# Nanobody design against a cyanobacterial DUF4332 protein

The nanobody covers a mostly helical surface on a DUF4332 domain-containing protein from Cyanobacteriota, where leucine and aromatic side chains lie among basic residues and short loops. All structures and outcomes here are model predictions, with no binding measurements behind them.

Target sequence, possibly a single domain: MLVLPSHFSAEQSQLNQAGLNDWPSLAAQSDLALRRLARCGASEQRLIKLRGQARLISELGLEPEQAALLLYAGIASAAGLAEASPQQLLRQLGRLQRSLTGSAVATPDSTQVRAWIAAARRATGRPPN

Starting nanobody: QVQLQESGGGLVQAGGSLRLSCAASGHTSSIVAMGWFRQAPGKEREFVGAIAFFMSSGSYADSVKDRFTISRDNAKNTVYLEMNNLKPEDTAVYYCAALVNERLKLRPSSEYDYWGQGTQVTVSS

Here is the predicted structure of the unmutated complex.
């Protein structure tokens, strides 16, 4: 079951009414379908971001929180991730983590980030670098 | 551009409660996280807490954990800081800040991109 944070209650309600109960079904929605769902307080822009999360989860097998980190770094698709520099992405994720905790805490796992990029390159048919 | 406006500050006795609001306007769709900071006279600005677009709950500095709660209302583009069991050491100007996911950051850092003007909170004993 697809469960969103409470501040997405309007989006959750519209997704429930449309029978979109899991990440793969949300990931499959067209721009037009999301626009039709953007009513009763639900936002097209927020739904597009949620679909980006769903696509990352579905295409790469990421946990929802991992996909959210990538969205915060400006990556919303396997294609975008496949183009990312590991060093730049690690810096962006570190910046996000420090901003959310307010301190100079641990950096993201470099091995994990490189694995995510490699998986994205496989999913999009791109050669490894 | 994003503009942030805090409200809800004021004078309260120790043990009391206040709720601060931060209304965001402008290009709010780019906001990925919002945070609260505070600065007491003669001290450096310090992190209070933050909430990200996809988080169910906020994260908090140890000094305010279990007393402060951050929540957001997407329909109003507003983030709240509920402050309970206030202490004189919580006296400060409280600032709202926003982090955006813009591709081109001129200065990569842990600092937030946009800041409000601040609202004064004074806790008397």
């Amino acid at each position: 079951m697809l469960v969103l944070p409470s501040h997405f209650s309007a989006e959750q309600s519209q997704l429930n009414q449309a029978g979109l109960n899991d990440w793969p079904s949300l990931a499959a929605q067209s721009d037009l379908a999301l626009r039709r769902l953007a009513r009763c307080g639900a936002s097209e822009q927020r739904l597009i971001k949620l679909r980006g999360q769903a696509r990352l989860i579905s295409e790469l097998g990421l946990e929802p929180e991992q996909a959210a980190l990538l969205l915060y770094a400006g990556i919303a698709s396997a294609a975008g991730l496949a183009e990312a520099s590991p060093q730049q992405l690690l810096r962006q994720l570190g910046r996000l983590q420090r901003s959310l905790t307010g301190s100079a805490v641990a950096t993201p796992d470099s091995t994990q980030v490189r694995a995510w990029i490699a998986a994205a390159r496989r999913a999009t048919g791109r050669p490894p670098n | 551009q994003v503009q942030l406006q805090e409200s809800g500050g004021g004078l309260v006795q120790a043990g009391g409660s206040l709720r601060l609001s931060c209304a965001a306007s402008g290009h709010t769709s780019s906001i990925v996280a919002m945070g609260w900071f505070r600065q007491a006279p003669g001290k450096e600005r310090e992190f209070v807490g933050a909430i990200a677009f996809f988080m169910s709950s906020g994260s908090y500095a140890d000094s305010v954990k279990d007393r402060f709660t951050i929540s957001r209302d997407n329909a109003k583009n507003t983030v709240y800081l509920e402050m309970n069991n206030l202490k004189p050491e919580d006296t400060a100007v409280y600032y709202c800040a926003a982090l955006v996911n813009e591709r081109l950051k001129l200065r990569p850092s842990s600092e937030y991109d946009y800041w409000g003007q601040g609202t004064q909170v004074t806790v008397s004993s």

Numbering is sequential along each chain, not by an antibody scheme. At the start, the binder's CDR2 lies against target F8, Y72 and L100, framework residues meet target H7, and CDR3 reaches target R95 and S99. Each variant edits the running best binder and is compared with it.

## 1. V32→R / P108→R / S110→K

Predicted binding is greatly reduced. Binder V32 in CDR1 starts against target Y72, while P108 and S110 in CDR3 graze target R95 and S99. The variant has no reliable pose. Three long cations may suit a surface bearing K49 and R95 poorly, though no single edit can be blamed.

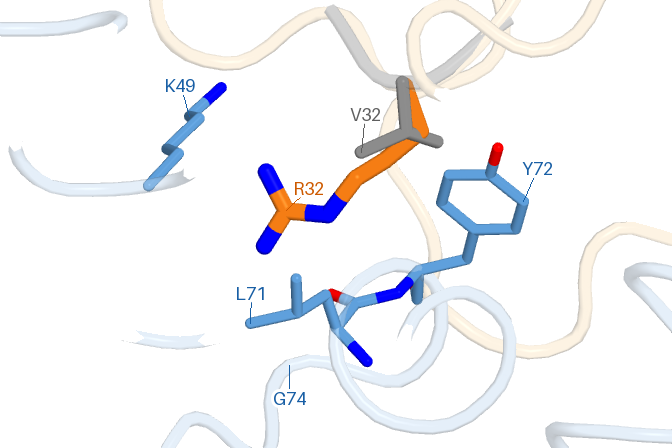
V32→R, laid onto the earlier pose, near target K49, L71, Y72 and G74, with the old side chain gray, the new one orange and target residues blue. Each close-up shows one of several predicted models, with close polar atoms joined by dashes; a bond that most other predictions lack is treated as absent in the text.

## 2. M55→V / Y112→N

Computed binding goes down. Binder M55 in CDR2 rests on target L100, and Y112 in CDR3 leans on target S99 and hydrogen-bonds to its backbone. Both replacements are shorter and may fall short of those partners, but the model cannot place the variant with confidence.

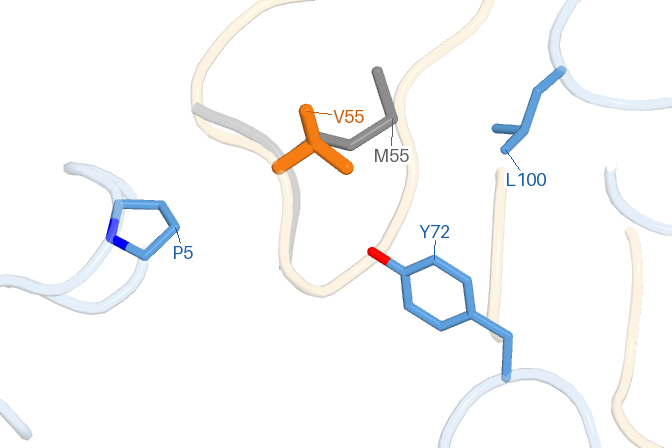
M55→V with target P5, Y72 and L100.

## 3. S109→E / E111→D / Y112→Q

This variant is less likely to bind, by the model. None of the new CDR3 residues keeps a steady contact, so binder 112 loses its hydrogen bond to target S99. The pose shifts, with binder A33 replacing A50 and A52 against target L100. Glutamine can form hydrogen bonds, but may lack the reach and flat face of tyrosine.

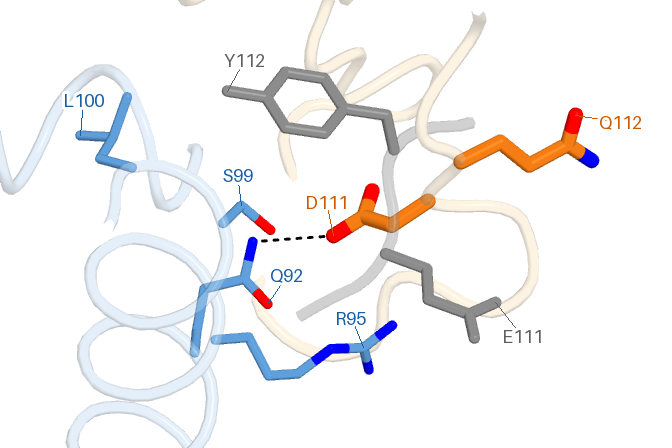
Y112→Q and E111→D with target Q92, R95, S99 and L100.

## 4. A52→Y / F54→V / S56→L

Computed binding falls sharply. In the running best, binder A52 sits against target Y72 and L100, F54 lies among target F8, K49, L50, A68, L71 and Y72, and S56 skims target P5. No dependable pose emerges. These CDR2 edits may crowd a tight spot while underfilling a roomy one.

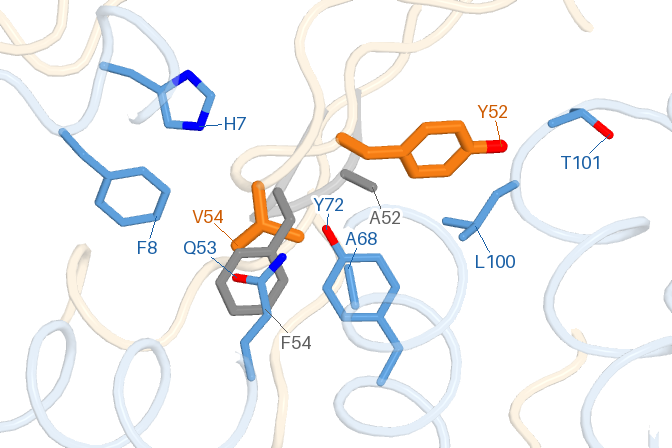
F54→V and A52→Y with target H7, F8, Q53, A68, Y72, L100 and T101.

## 5. F53→Y / Y112→K

Predicted binding is reduced. Binder Y53 keeps its contact with target F8 and its backbone hydrogen bond to H7, adding a bond to target Y72 and contact with R46. Binder K112, however, lets go of target S99, and the pose moves. That loss may outweigh the CDR2 gains.

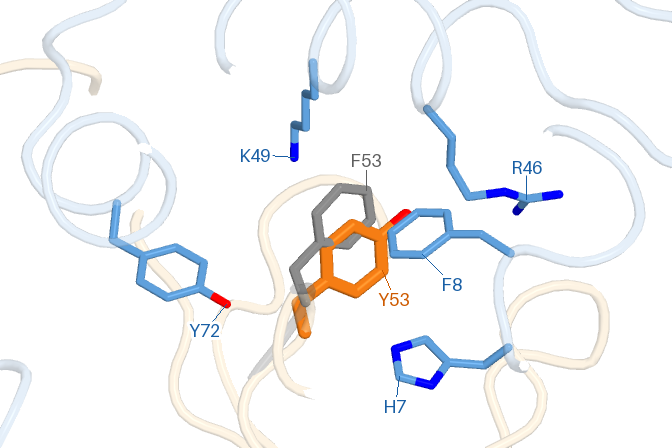
F53→Y with target H7, F8, R46, K49 and Y72.

## 6. S59→L / S109→G

The model rates this pair less likely to bind. Binder L59 in CDR2 reaches target G102, where serine only brushed L100, and G109 loses a faint contact with target R95. Meanwhile binder F47 leaves target G102, and A50 and A52 leave L100. The larger leucine may be displacing its neighbors.

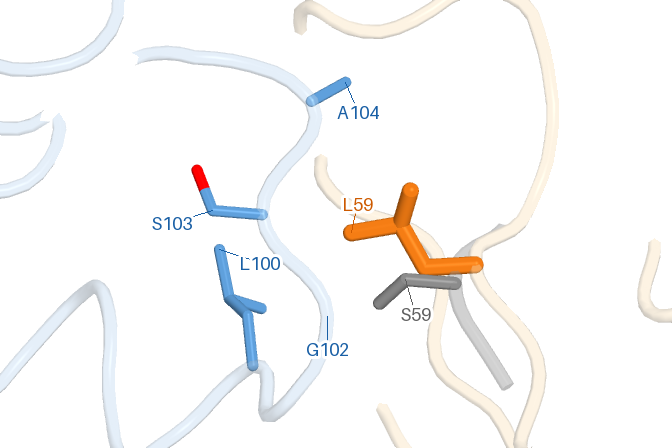
S59→L with target L100, G102, S103 and A104.

## 7. N101→M / E111→M

Predicted binding is essentially unchanged, so the running best stays. Binder M101 settles against target G74, which asparagine only grazed, and M111 is as marginal to target S99 as glutamate was. Extra nonpolar surface at these CDR3 positions seems to offer little.

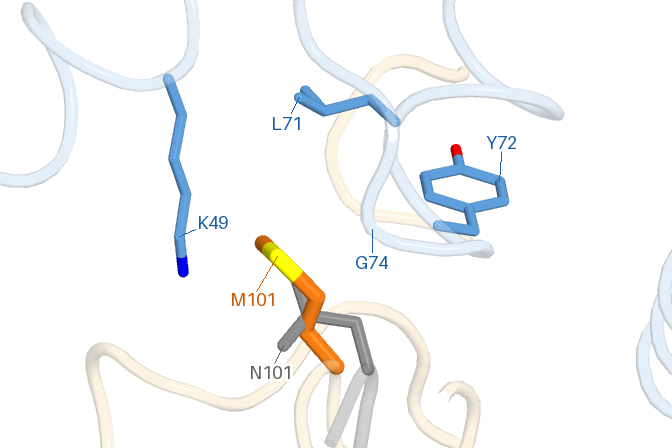
N101→M with target K49, L71, Y72 and G74.

## 8. A33→R / L99→F / S110→E

Computed binding goes down steeply. All three original residues make only light contact: binder A33 with target L100, binder L99 with target L96 and S99, and binder S110 with target S99. The variant's placement is uncertain. Bulk and charge beside these leucines are plausible causes, since light contact need not mean spare room.

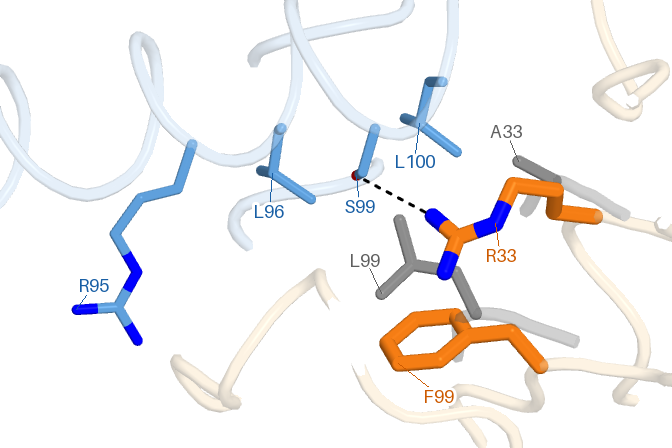
A33→R and L99→F with target R95, L96, S99 and L100.

## 9. F53→W / L104→T / S110→V

Predicted binding is improved, and all three edits enter the running best. Binder W53 retains the contacts with target H7 and F8 and extends to K49 and L71, although binder S29 loses its backbone hydrogen bond to K49. Binder T104 and V110 make no lasting contact. The broader indole ring, well suited to leucine and the hydrocarbon stem of lysine, is the likeliest contributor, but it is not tested alone.

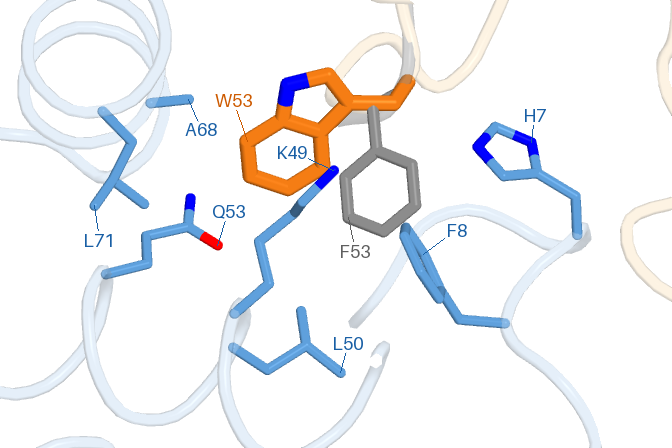
F53→W with target H7, F8, K49, L50, Q53, A68 and L71.

## 10. A52→F / M55→F

The variant is far less likely to bind, by the model. Binder A52 and M55 both touch target L100 in the running best, and with two phenyl rings there no convincing pose is found. Although the edits keep the nonpolar character, they may exceed the space available.

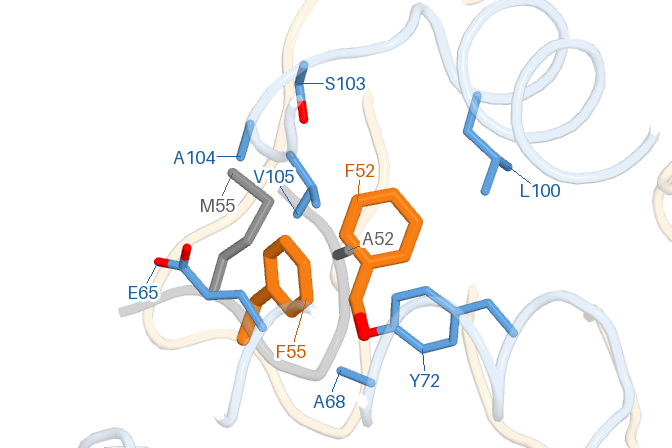
M55→F and A52→F with target E65, A68, Y72, L100, S103, A104 and V105.

## 11. P108→V / E111→K

Computed binding goes up substantially, and both edits are carried forward. Binder P108 only skimmed target R98, whereas V108 sits against target A73 and makes a backbone hydrogen bond to Q92. Binder K111 has no steady partner, giving up the backbone bond from E111 to target R95.

The pose shifts as well. Binder F54 trades target E65 and L69 for P5 and W23, binder S29 regains its bond to target K49, and binder M55 leaves target L100. Replacing proline frees a backbone NH and relaxes the loop's geometry, which may let CDR3 seat better, though the charge reversal could also matter.

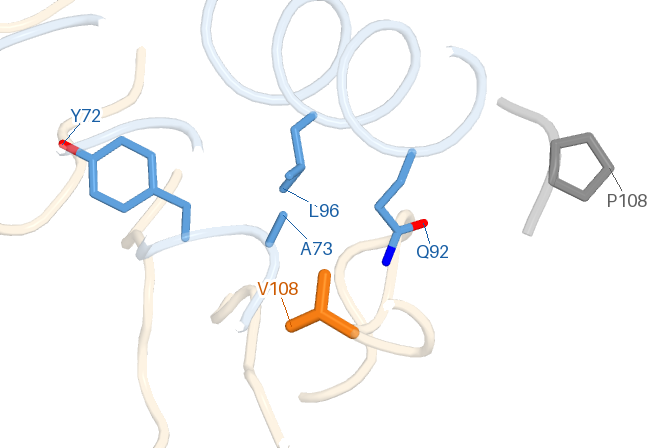
P108→V, with the old binder laid onto the new pose, near target Y72, A73, Q92 and L96.

## 12. N101→S / T104→L / S109→E

Predicted binding is reduced. The new CDR3 side chains make only glancing contacts: S101 with target Y72, L104 with target A73 and Q92, and E109 with target R95, without a salt bridge. Binder W53 loses target L71, and F54 loses target P5 and W23, suggesting that CDR3 changes can unsettle CDR2.

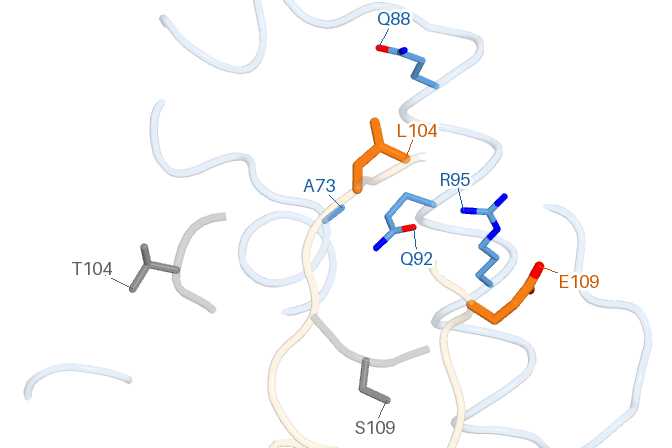
T104→L and S109→E, with the old binder laid onto the new pose, near target A73, Q88, Q92 and R95.

## 13. S29→G / F54→S

Computed binding drops a long way. Binder F54 occupies a pocket lined by target P5, W23, L50, Q53, P64, A68 and Y72, while serine manages only hydrogen bonds to Y72. Binder G29 also loses the bond to target K49. Emptying the largely nonpolar pocket is probably the greater cost.

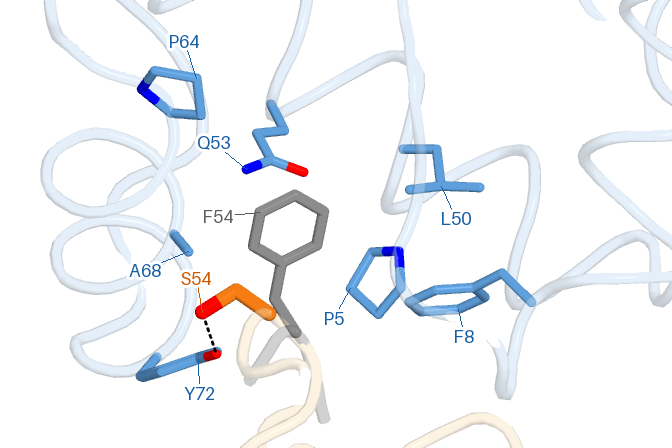
F54→S with target P5, F8, L50, Q53, P64, A68 and Y72.

## 14. V32→N / F54→M / K105→Y

By the model, binding becomes much less likely. Binder M54 reaches target F8, L50, Q53 and Y72 but misses P5, W23, P64 and A68. Binder N32 stays against target Y72, now as a polar neighbor, and Y105 meets target I75 while binder L106 loses I75 and L89. Flexible methionine may fill the pocket less well than a ring, but all three edits could contribute.

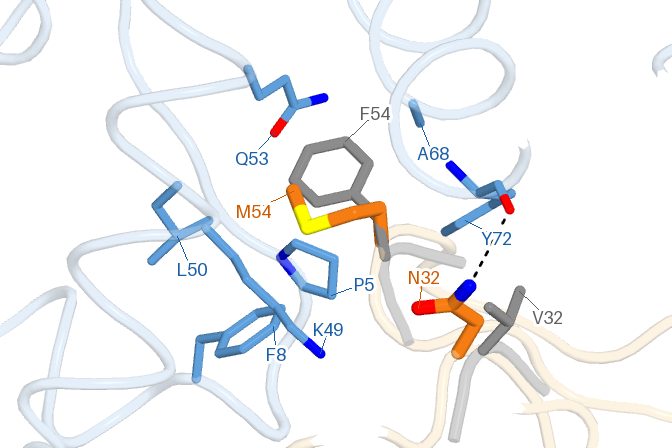
F54→M and V32→N with target P5, F8, K49, L50, Q53, A68 and Y72.

## 15. F54→Y / R107→W

Predicted binding is strongly reduced. Binder Y54 touches target F8, A68 and Y72 but loses the rest of the pocket, including W23 and L50, and binder W53 comes off target L71. Binder W107 in CDR3 meets target Q88, where arginine only brushed Q92. The tyrosine hydroxyl may be hard to bury, though the tryptophan's effect cannot be separated.

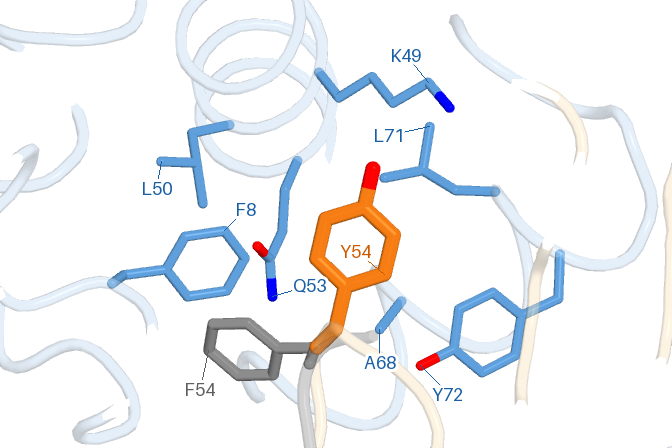
F54→Y with target F8, K49, L50, Q53, A68, L71 and Y72.

## 16. A52→F / V108→H

Computed binding goes far down. Binder A52 fits against target Y72 and L100, and V108 against target A73, and the enlarged variant cannot be reliably placed. Every variant with an aromatic at 52 behaves this way, which suggests crowding, although each carries other edits.

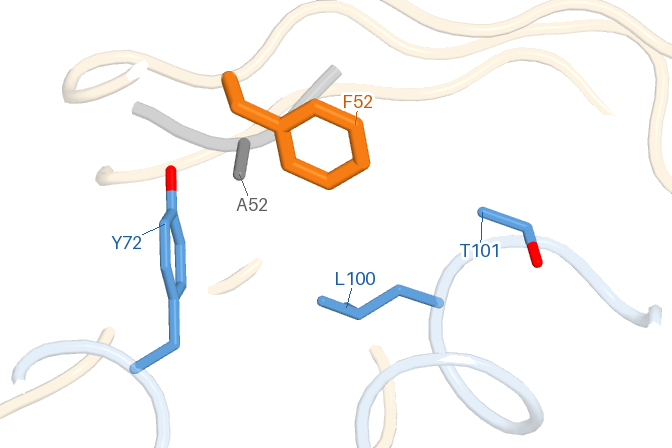
A52→F with target Y72, L100 and T101.

## What the target wants

The overall best is variant 11, carrying F53→W / L104→T / P108→V / S110→V / E111→K. Its predicted binding is greatly improved over the start, and its modelled interface is confident.

Best sequence: QVQLQESGGGLVQAGGSLRLSCAASGHTSSIVAMGWFRQAPGKEREFVGAIAWFMSSGSYADSVKDRFTISRDNAKNTVYLEMNNLKPEDTAVYYCAALVNERTKLRVSVKYDYWGQGTQVTVSS

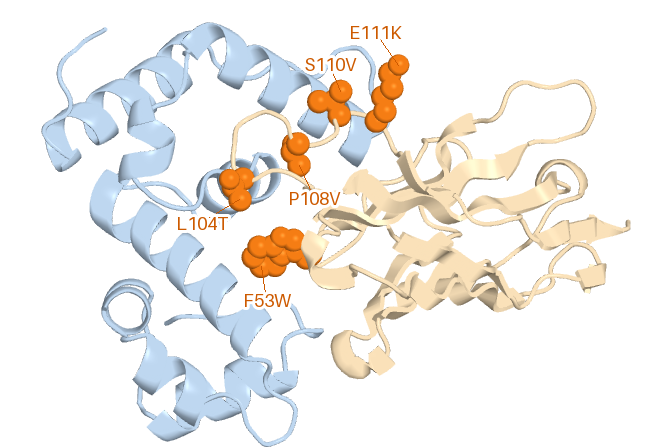
The whole final complex, with the target pale blue, the binder pale orange and side chains that differ from the start as orange spheres.

The predictions favor an aromatic pair in CDR2: W53 across target F8, K49, L71 and Y72, and F54 in the pocket around target W23, L50 and A68. Beside them, binder V32, A50 and A52 supply compact nonpolar side chains for target Y72 and L100. Binder S29 hydrogen-bonds to target K49, while framework R72 and N74 meet target H7.

In CDR3, the favored design has aliphatic side chains and backbone hydrogen bonds. Binder L99 meets target L96, L106 covers target I75 and L89, and V108 rests on target A73. Binder L106 and V108 both bond to target Q92, while V110 and Y112 bond to target S99.

Because edits always come in groups, these preferences remain inferences. The predictions argue against replacing binder F54, even with tyrosine, against rings at 52, against exchanging Y112 for a nonaromatic polar residue, and against arginine at 32 or 33 beside the target's nonpolar center.